# Reading a minibinder's interface with guanylate kinase

The target is a guanylate kinase from the Terrabacteria group: MKNLKKLIIITGPSGVGKGTVIKELLDRNKDIWLSISATTRNPRVGEKDDLNYYFIGEERFKDMIDKKEFLEWAQFAGNYYGTPLSTVNEKIEKGFIVLLEIEVEGAKQIKEKFPESLSIFLLPPSKEELEKRIRNRGTEKEEAIDRRLSRANYEIASSNQFDFVLTNHDVDETVKEVLKIIKS

The starting design is a 90-residue minibinder: MNEKDKKEALEFLQWAKEELLADEEGRNRSMNFFIDFVDYYMRQIKEGKDPLKIMEKLVEYLEGINSVQNPLLEKIYQKAVKLADEFKKN

This is the structural model for those sequences.
């Protein structure tokens, strides 16, 4: 029961500044551990096993799916990605707050299984601010602008499924708000 | 297949990959998905897929994630749109 409140999910669009917020959270609090995903893709130059990812074979990944050994998993661009249950449980038992940076579908999987987990969505700016930024570029047809604005509305609507929604205007303030949530 | 378009598309995608990998702040799980996407499309072009159709798919993907919020992603988006327009004229 208490262990589930140590599981923190951060989601948000890839362009919202999520990575910077996470880096500052980790720098400021050594009790927070960023979850390492398992993946079936081969390591890139400079990537290290157990540091960037747990690089495993597709056969083993599928076996782990069958044995329900993932907290969440997804397939993307011909590769599998997932959060192993064992690593999360181990870190929680050692007293860490476990931070999961995952996409919306993975977050939904976790909230369905563990409603006591804390989910945070980093919100893009308002539709009006996004429209201004897009139009200030000055190069796009109206149809493309409409498609991008429609996507923004969908993302904003998706945020209502999360426990906390934060607009990332200033990294330091966002980090302070996340820490308040974690400690509450 | 237009070999000039193929070469240009591959050079662009390689540039995008290198820029994404150099951005240490952006190497979280979702940015790694995008890098994998770029790798996948480079392979498809090498295997003979139409560079125009690949650029159109890349444009659609970047519209779907609202790339305007990230200067590097927006730069990649604008270049992909330009290349798609150029490839249509061929």
């Amino acid at each position: 029961m208490k262990n589930l409140k140590k599981l923190i999910i951060i989601t948000g669009p890839s362009g919202v500044g999520k990575g910077t917020v996470i880096k500052e959270l980790l720098d400021r609090n050594k009790d927070i551990w960023l979850s390492i995903s398992a993946t079936t893709r081969n390591p890139r130059v400079g990537e290290k096993d157990d540091l960037n990812y747990y690089f495993i074979g597709e056969e083993r990944f599928k076996d782990m799916i069958d044995k329900k050994e993932f907290l969440e998993w997804a397939q993307f661009a011909g590769n599998y990605y997932g959060t192993p249950l064992s690593t999360v449980n181990e870190k929680i038992e050692k007293g860490f707050i476990v931070l999961l940076e995952i996409e919306v579908e993975g977050a939904k999987q976790i909230k369905e299984k563990f409603p006591e987990s804390l989910s945070i969505f980093l919100l893009p700016p308002s539709k009006e601010e996004l429209e201004k930024r897009i139009r200030n570029r000055g190069t796009e047809k109206e149809e493309a602008i409409d498609r991008r604005l429609s996507r923004a509305n969908y993302e904003i609507a998706s945020s209502n499924q999360f426990d906390f929604v934060l607009t990332n205007h200033d990294v330091d303030e966002t980090v302070k708000e996340v820490l308040k949530i974690i400690k509450s | 297949m237009n070999e000039k378009d193929k070469k240009e598309a591959l050079e662009f995608l390689q540039w995008a990959k290198e820029e994404l990998l150099a951005d240490e702040e952006g190497r979280n799980r979702s940015m790694n998905f995008f890098i994998d996407f770029v790798d996948y499309y480079m392979r498809q072009i090498k295997e003979g897929k139409d560079p125009l159709k690949i650029m159109e798919k890349l444009v659609e993907y970047l519209e779907g994630i609202n790339s305007v919020q990230n200067p590097l992603l927006e730069k990649i988006y604008q270049k992909a749109v330009k290349l798609a327009d150029e490839f249509k004229k061929n």

The site includes the target's aromatic Phe76 and Tyr81, its basic Arg41 and Arg44, and its acidic Glu72, Glu101 and Glu103, all met by the binder's second helix. The binder's third and fourth helices and the loop between them reach target Gly15, Pro124, Leu130 and several more arginines.

All structures and outcomes here are computed predictions about the interface, not measurements. Each mutant is made from, and compared with, the best design so far, called the reference.

## Mutant 1

Would methionine in place of Phe33, with leucine in place of Gln69, disrupt binding?

Prediction: No, it enhances binding, and this mutant becomes the reference.

In the binder's second helix, Met33 still rests against target Phe76 and Tyr81. In the loop, Leu69 keeps target Gly15, Pro124 and Leu130, trading Pro125 for Val16 and Arg133. Leucine plausibly suits these largely nonpolar surroundings better than an amide, but neither mutation can be credited alone.

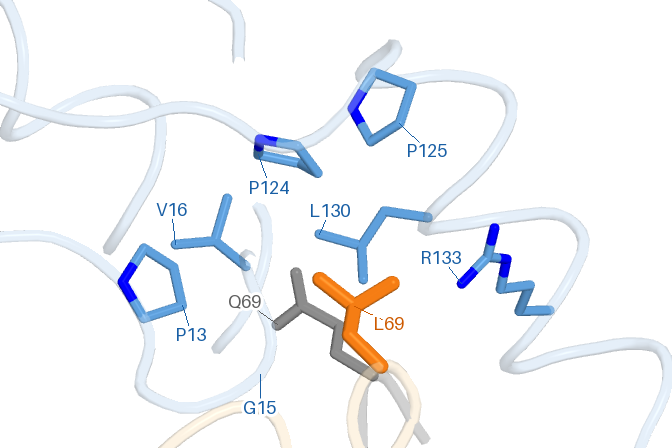
Leucine (orange) replaces binder Gln69 (gray), with target residues including Gly15, Pro124 and Leu130 in blue. Only one of the repeated predictions is pictured each time, with dashes for its possible hydrogen bonds; some don't hold up in repeat predictions, and the text doesn't count them.

## Mutant 2

Is binding worse or better with leucine in place of Phe37?

Prediction: Better, so Leu37 is carried forward.

This second-helix position keeps its contact with target Phe76 and adds Ala77. A branched side chain may fit here more comfortably than a rigid ring, although contacts also shift around the binder's loop.

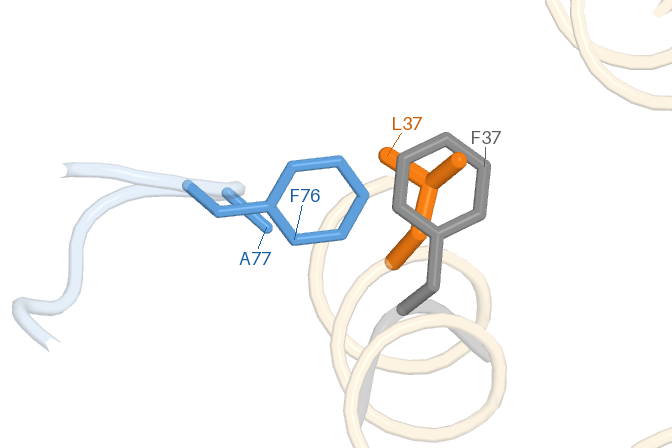
Leucine replaces binder Phe37 beside target Phe76 and Ala77.

## Mutant 3

In your view, is tryptophan in place of Tyr40 a gain or a loss for binding?

Prediction: Seemingly neither, and the reference stands.

Either ring reaches from the second helix to target Ala77. The larger one finds no additional partner, which may be why its size buys nothing.

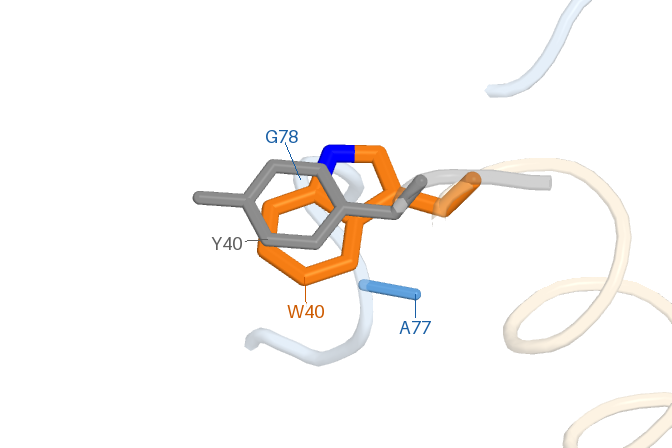
Tryptophan replaces binder Tyr40 near target Ala77 and Gly78.

## Mutant 4

With tyrosine in place of Gly64, the mutant and the reference bind about equally. True or false?

Prediction: True, so Gly64 stays.

This third-helix position hydrogen-bonds to target Arg151 through its backbone, which needs no side chain. Tyrosine preserves the bond and also lies against that arginine, without evident benefit.

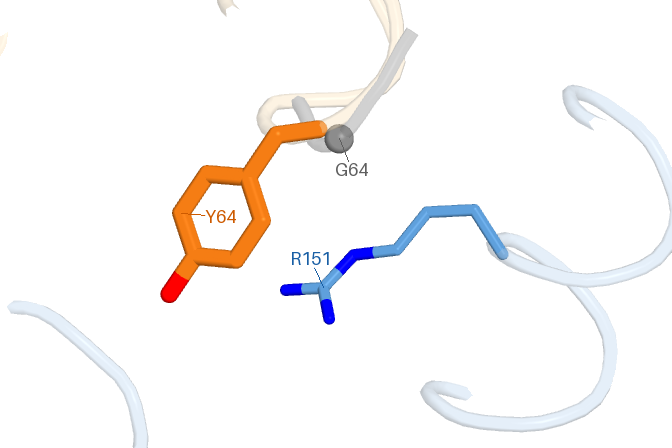
Tyrosine replaces binder Gly64 next to target Arg151.

## Mutant 5

Where does isoleucine in place of Leu69 belong: stronger binder, weaker binder or no change?

Prediction: No change, and Leu69 remains.

The loop residue keeps target Pro13 and Leu130 while exchanging Gly15 and Pro124 for Ser14. The two isomers apparently offer comparable nonpolar surface despite their different branching.

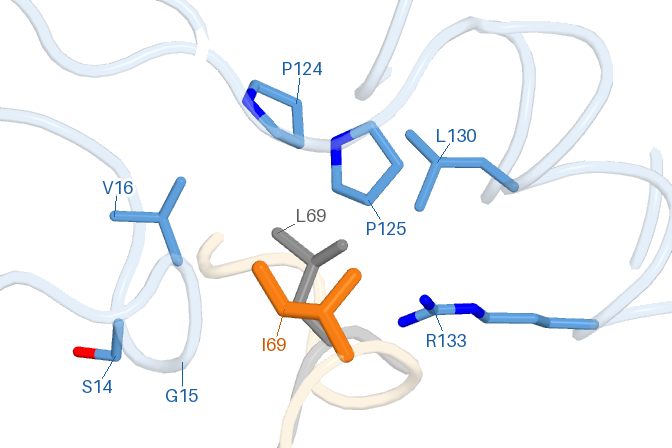
Isoleucine replaces binder Leu69 among target Ser14, Gly15, Pro124 and Leu130.

## Mutant 6

Quick question: does lysine in place of Arg29, with methionine in place of Tyr40, improve binding?

Prediction: No, binding stays about the same, and neither is kept.

Both sit in the second helix. Arg29 forms salt bridges with target Glu72 and Glu103 and contacts Ser37, Glu101 and Ile102, whereas lysine retains only the hydrogen bond to Ser37. Binder Met40 still touches target Ala77. The contacts do not explain why so much can be lost at no apparent cost.

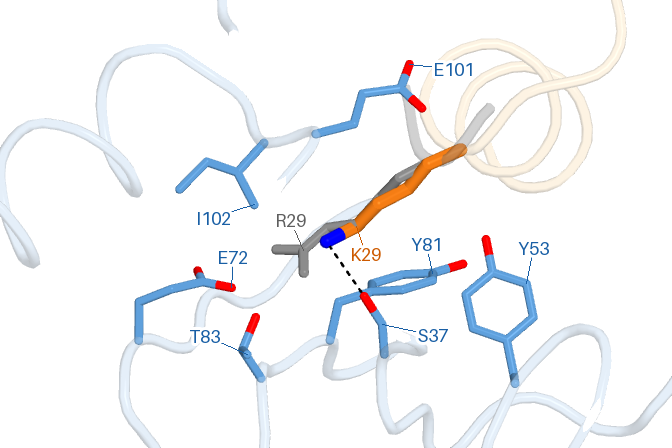
Lysine replaces binder Arg29 near target Ser37, Glu72 and Glu101.

## Mutant 7

Would glutamine in place of Val68 disrupt binding?

Prediction: No, binding looks undisturbed. The reference is unchanged.

From the loop, valine touches target Arg133, Ile134 and Arg137, with a backbone hydrogen bond to the last. Glutamine keeps only Ile134 but hydrogen-bonds to target Arg148, so a new polar contact may offset the losses.

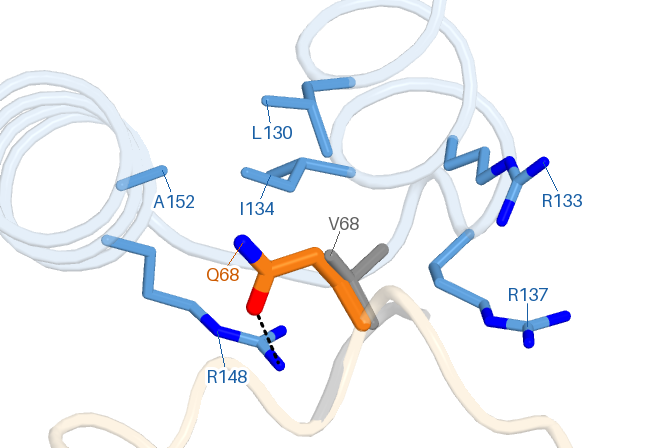
Glutamine replaces binder Val68 among target Ile134, Arg137 and Arg148.

## Mutant 8

Is binding worse or better with tryptophan in place of Val68?

Prediction: Neither, so valine stays.

The large ring extends the loop's reach to target Pro124, Leu130 and Arg148, while binder Tyr77 loses its hydrogen bond to target Glu140. There seems to be room here, but touching more residues need not improve a design.

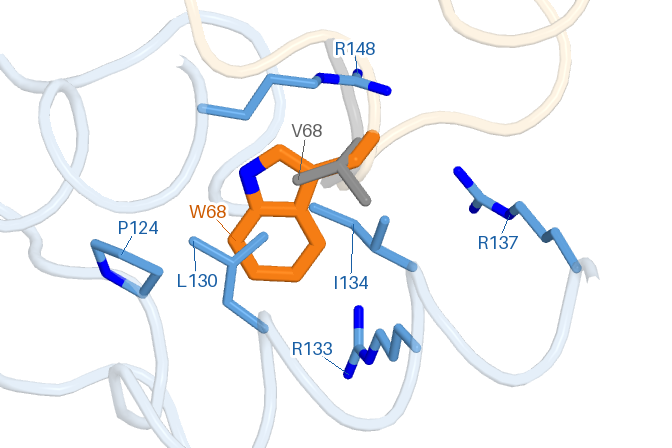
Tryptophan replaces binder Val68 near target Pro124, Leu130, Ile134 and Arg148.

## Mutant 9

Would you call glutamate in place of Gly64 a gain or a loss for binding?

Prediction: Seemingly a wash, and it is not adopted.

An acid beside target Arg151 might suggest a salt bridge, but none appears. Glutamate simply leans against the arginine, and the backbone hydrogen bond that glycine makes from the third helix is lost.

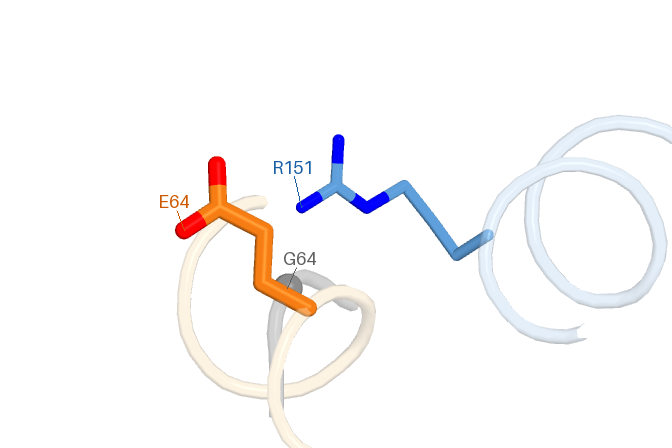
Glutamate replaces binder Gly64 beside target Arg151.

## Mutant 10

Lysine in place of Met33, with tryptophan in place of Tyr61, leaves binding about equal. True or false?

Prediction: False; the mutant binds worse and is set aside.

Lys33 keeps target Phe76 and Tyr81 and forms a salt bridge with Glu103. In the binder's third helix, Trp61 meets target Phe76 as tyrosine does. Stripping water from a charge beside aromatic rings may cost more than the bridge repays, though the bulkier tryptophan could also be responsible.

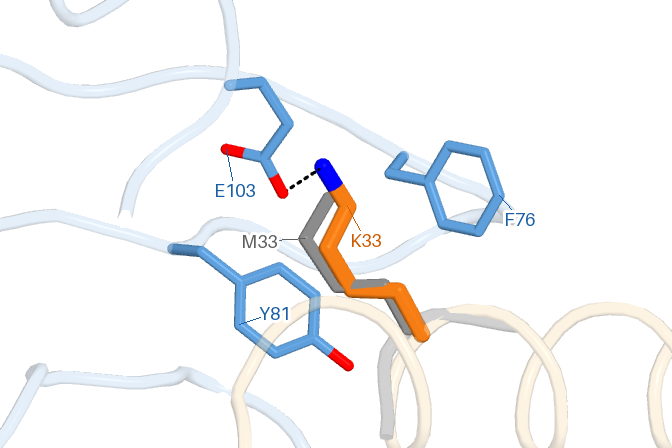
Lysine replaces binder Met33 beside target Phe76, Tyr81 and Glu103.

## Mutant 11

Stronger binder, weaker binder or no change: which describes tyrosine in place of Gln78?

Prediction: No change, so Gln78 remains.

Glutamine, in the fourth helix, hardly reaches the target. Tyrosine extends to target Arg137 and Glu140, but such contacts at the interface's edge apparently add little.

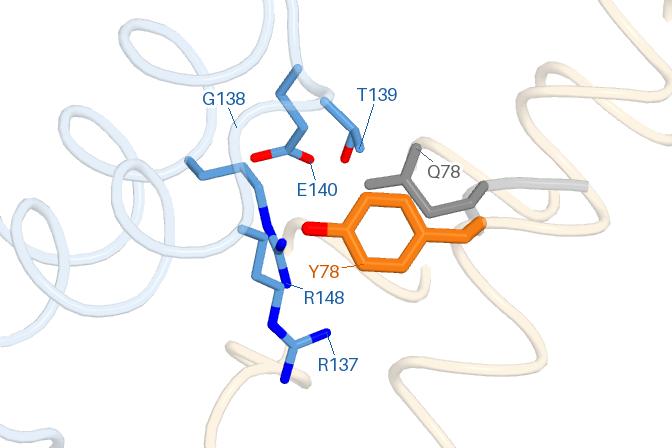
Tyrosine replaces binder Gln78 near target Arg137 and Glu140.

## Mutant 12

Does methionine in place of Leu69 make binding better?

Prediction: No, it stays about the same, and leucine is retained.

Methionine holds on to target Pro124 and Leu130, gives up Pro13 and Gly15, and adds Arg133. As with isoleucine, nonpolar character seems to matter more than exact shape at this loop position.

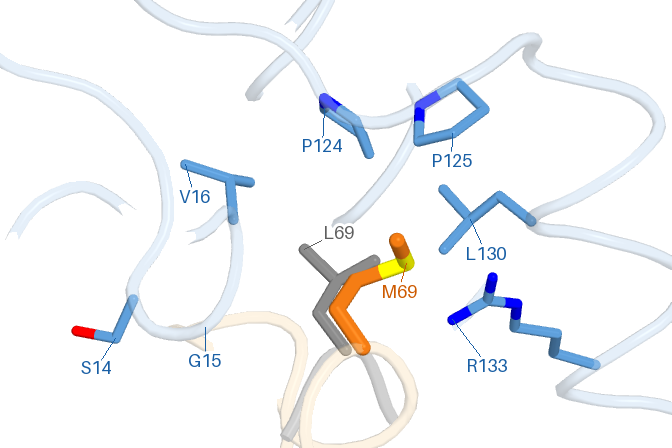
Methionine replaces binder Leu69 among target Pro124, Leu130 and Arg133.

## Mutant 13

Would tyrosine in place of Asn66 disrupt binding?

Prediction: No, it enhances binding, and Tyr66 joins the reference.

Asparagine in this loop touches only target Ala152. Tyrosine lies against target Pro13, Pro124, Leu130, Arg151 and Glu155, and hydrogen-bonds to the backbone of Arg151 and Ala152. Binder Ile65 also gains a backbone hydrogen bond with target Gly15. The benefit may come from a better-seated loop as much as from the ring itself.

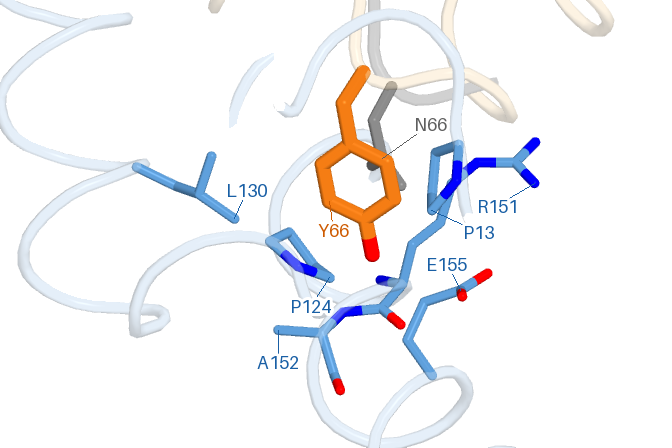
Tyrosine replaces binder Asn66 among target Pro13, Pro124, Arg151 and Ala152.

## Mutant 14

Is binding worse or better with leucine in place of Tyr40?

Prediction: Better, and Leu40 is carried forward.

Leucine keeps target Ala77 and lets go of Gly78. New hydrogen bonds link binder Glu25, Asn32 and Asp36 to target Thr20, Arg44 and Asn79, respectively, although binder Asp39 loses its salt bridge to target Arg44. Perhaps a compact, branched residue lets the second helix settle in a way that the rings and the longer methionine do not.

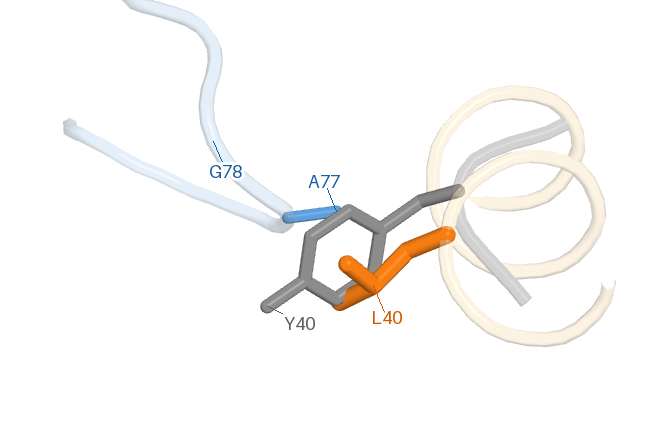
Leucine replaces binder Tyr40 near target Ala77 and Gly78.

## Mutant 15

Do you expect a gain or a loss from aspartate in place of Asn32, with glutamate in place of Asp39?

Prediction: Seemingly a gain in binding, and both enter the reference.

Asp32 keeps a hydrogen bond to target Tyr53 and trades those to Arg44 for a salt bridge with Arg41, despite the target's nearby Glu47. Further along the second helix, Glu39 forms a salt bridge with target Arg44, which the shorter aspartate scarcely reaches. Matching these arginines with acids plausibly helps, but the two contributions cannot be separated.

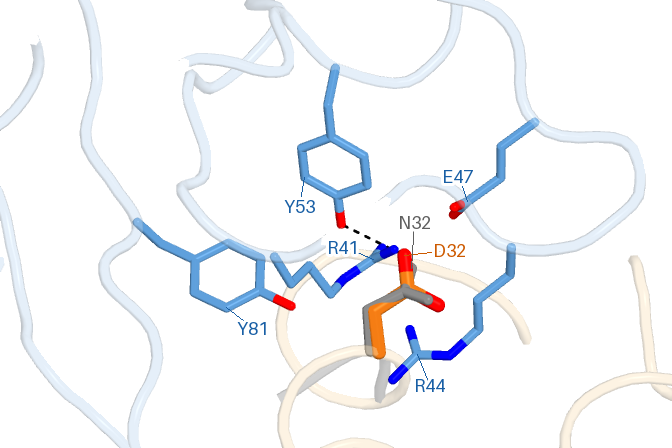
Aspartate replaces binder Asn32 among target Arg41, Arg44, Glu47 and Tyr53.

## Mutant 16

With glutamate in place of Tyr66, the mutant and the reference bind about equally. True or false?

Prediction: True, and Tyr66 stays.

Glutamate gives up most of the ring's contacts, but keeps target Pro13 and hydrogen-bonds to Ser14. The contacts do not fully explain the tie. Both residues reach further than asparagine and may anchor the loop in different ways.

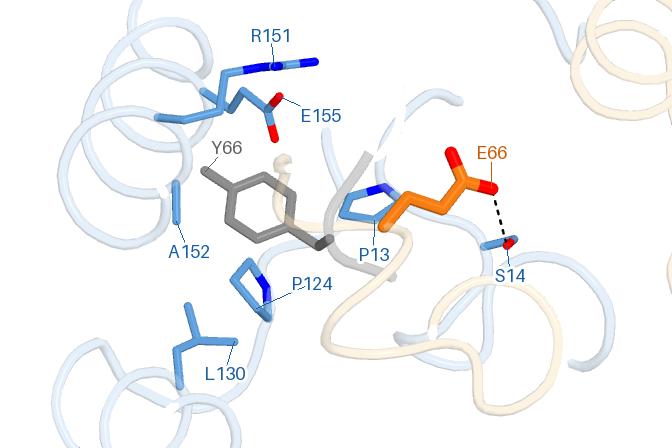
Glutamate replaces binder Tyr66 near target Pro13, Ser14 and Arg151.

## Mutant 17

How would you sort tyrosine in place of Asp32, with tryptophan in place of Gln78: stronger binder, weaker binder or no change?

Prediction: A far weaker binder, so the reference holds.

Tyr32 still touches target Tyr53 but loses the hydrogen bond to it and the salt bridge with Arg41. Binder Trp78 comes to rest on target Glu140. Since position 78 tolerates tyrosine, suspicion falls on the bulky, uncharged residue at 32, though this pair does not isolate it.

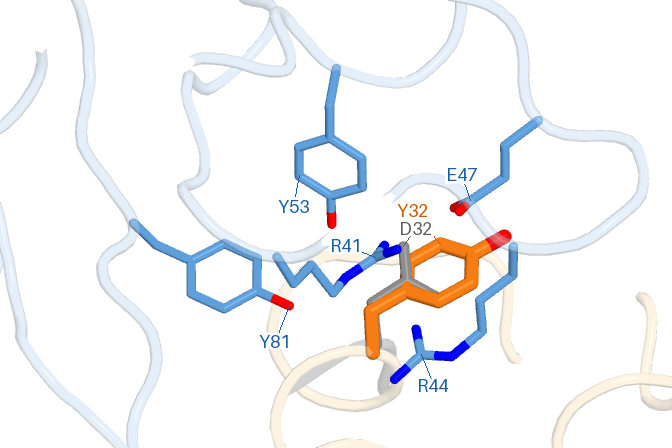
Tyrosine replaces binder Asp32 among target Arg41, Arg44 and Tyr53.

## Mutant 18

Does serine in place of Arg29, with tyrosine in place of Glu60, make binding better?

Prediction: No, it binds worse, and neither is kept.

Ser29 hydrogen-bonds to target Glu101 but loses the salt bridges with Glu72 and Glu103 and the contacts with Ser37, Tyr81 and Ile102. In the binder's third helix, Tyr60 engages target Arg151, which glutamate only grazes. Lysine at 29 also loses those bridges without an overall penalty, so length or positive charge may be what matters, or Tyr60 may carry the cost.

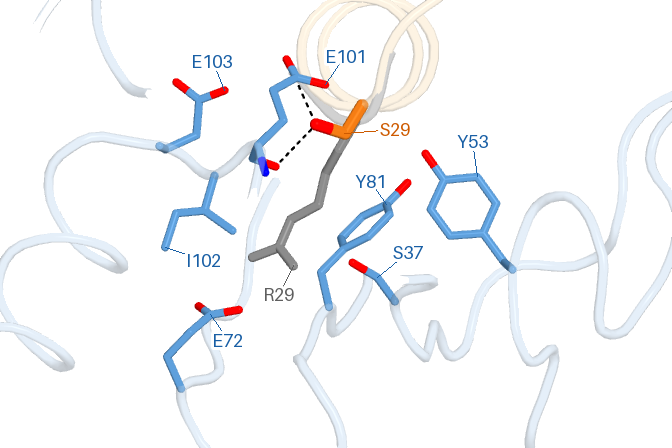
Serine replaces binder Arg29 near target Ser37, Glu72, Glu101 and Glu103.

## What does this target want from a binder?

The best design overall is mutant 15: MNEKDKKEALEFLQWAKEELLADEEGRNRSMDMFIDLVELYMRQIKEGKDPLKIMEKLVEYLEGIYSVLNPLLEKIYQKAVKLADEFKKN

It differs from the start by Asp32, Met33, Leu37, Glu39, Leu40, Tyr66 and Leu69. It is predicted to bind far better, and its interface is modelled with confidence.

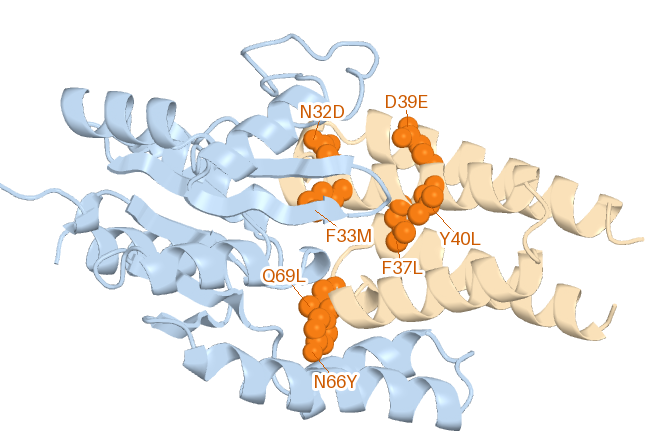
The final complex has the target in pale blue and the binder in pale orange, with side chains that differ from the start as orange spheres.

Along the binder's second helix, the predictions favor acids at 32, 36 and 39, facing target Arg41 and Arg44, and medium-sized nonpolar residues at 33, 37 and 40, covering target Phe76, Ala77 and Tyr81. A long, positive side chain at binder position 29 appears suited to the target's glutamates.

In the binder's loop, they favor tyrosine over asparagine at 66, with glutamate doing about as well as tyrosine, and accept leucine, isoleucine or methionine at 69, against target Leu130. Extra bulk alone at binder positions 40, 64, 68 or 78 brings no predicted gain.

The combinations to avoid in the binder are Lys33 with Trp61, Ser29 with Tyr60 and, above all, Tyr32 with Trp78. Overall, the predictions favor matching each patch's charge and shape over simply adding contacts.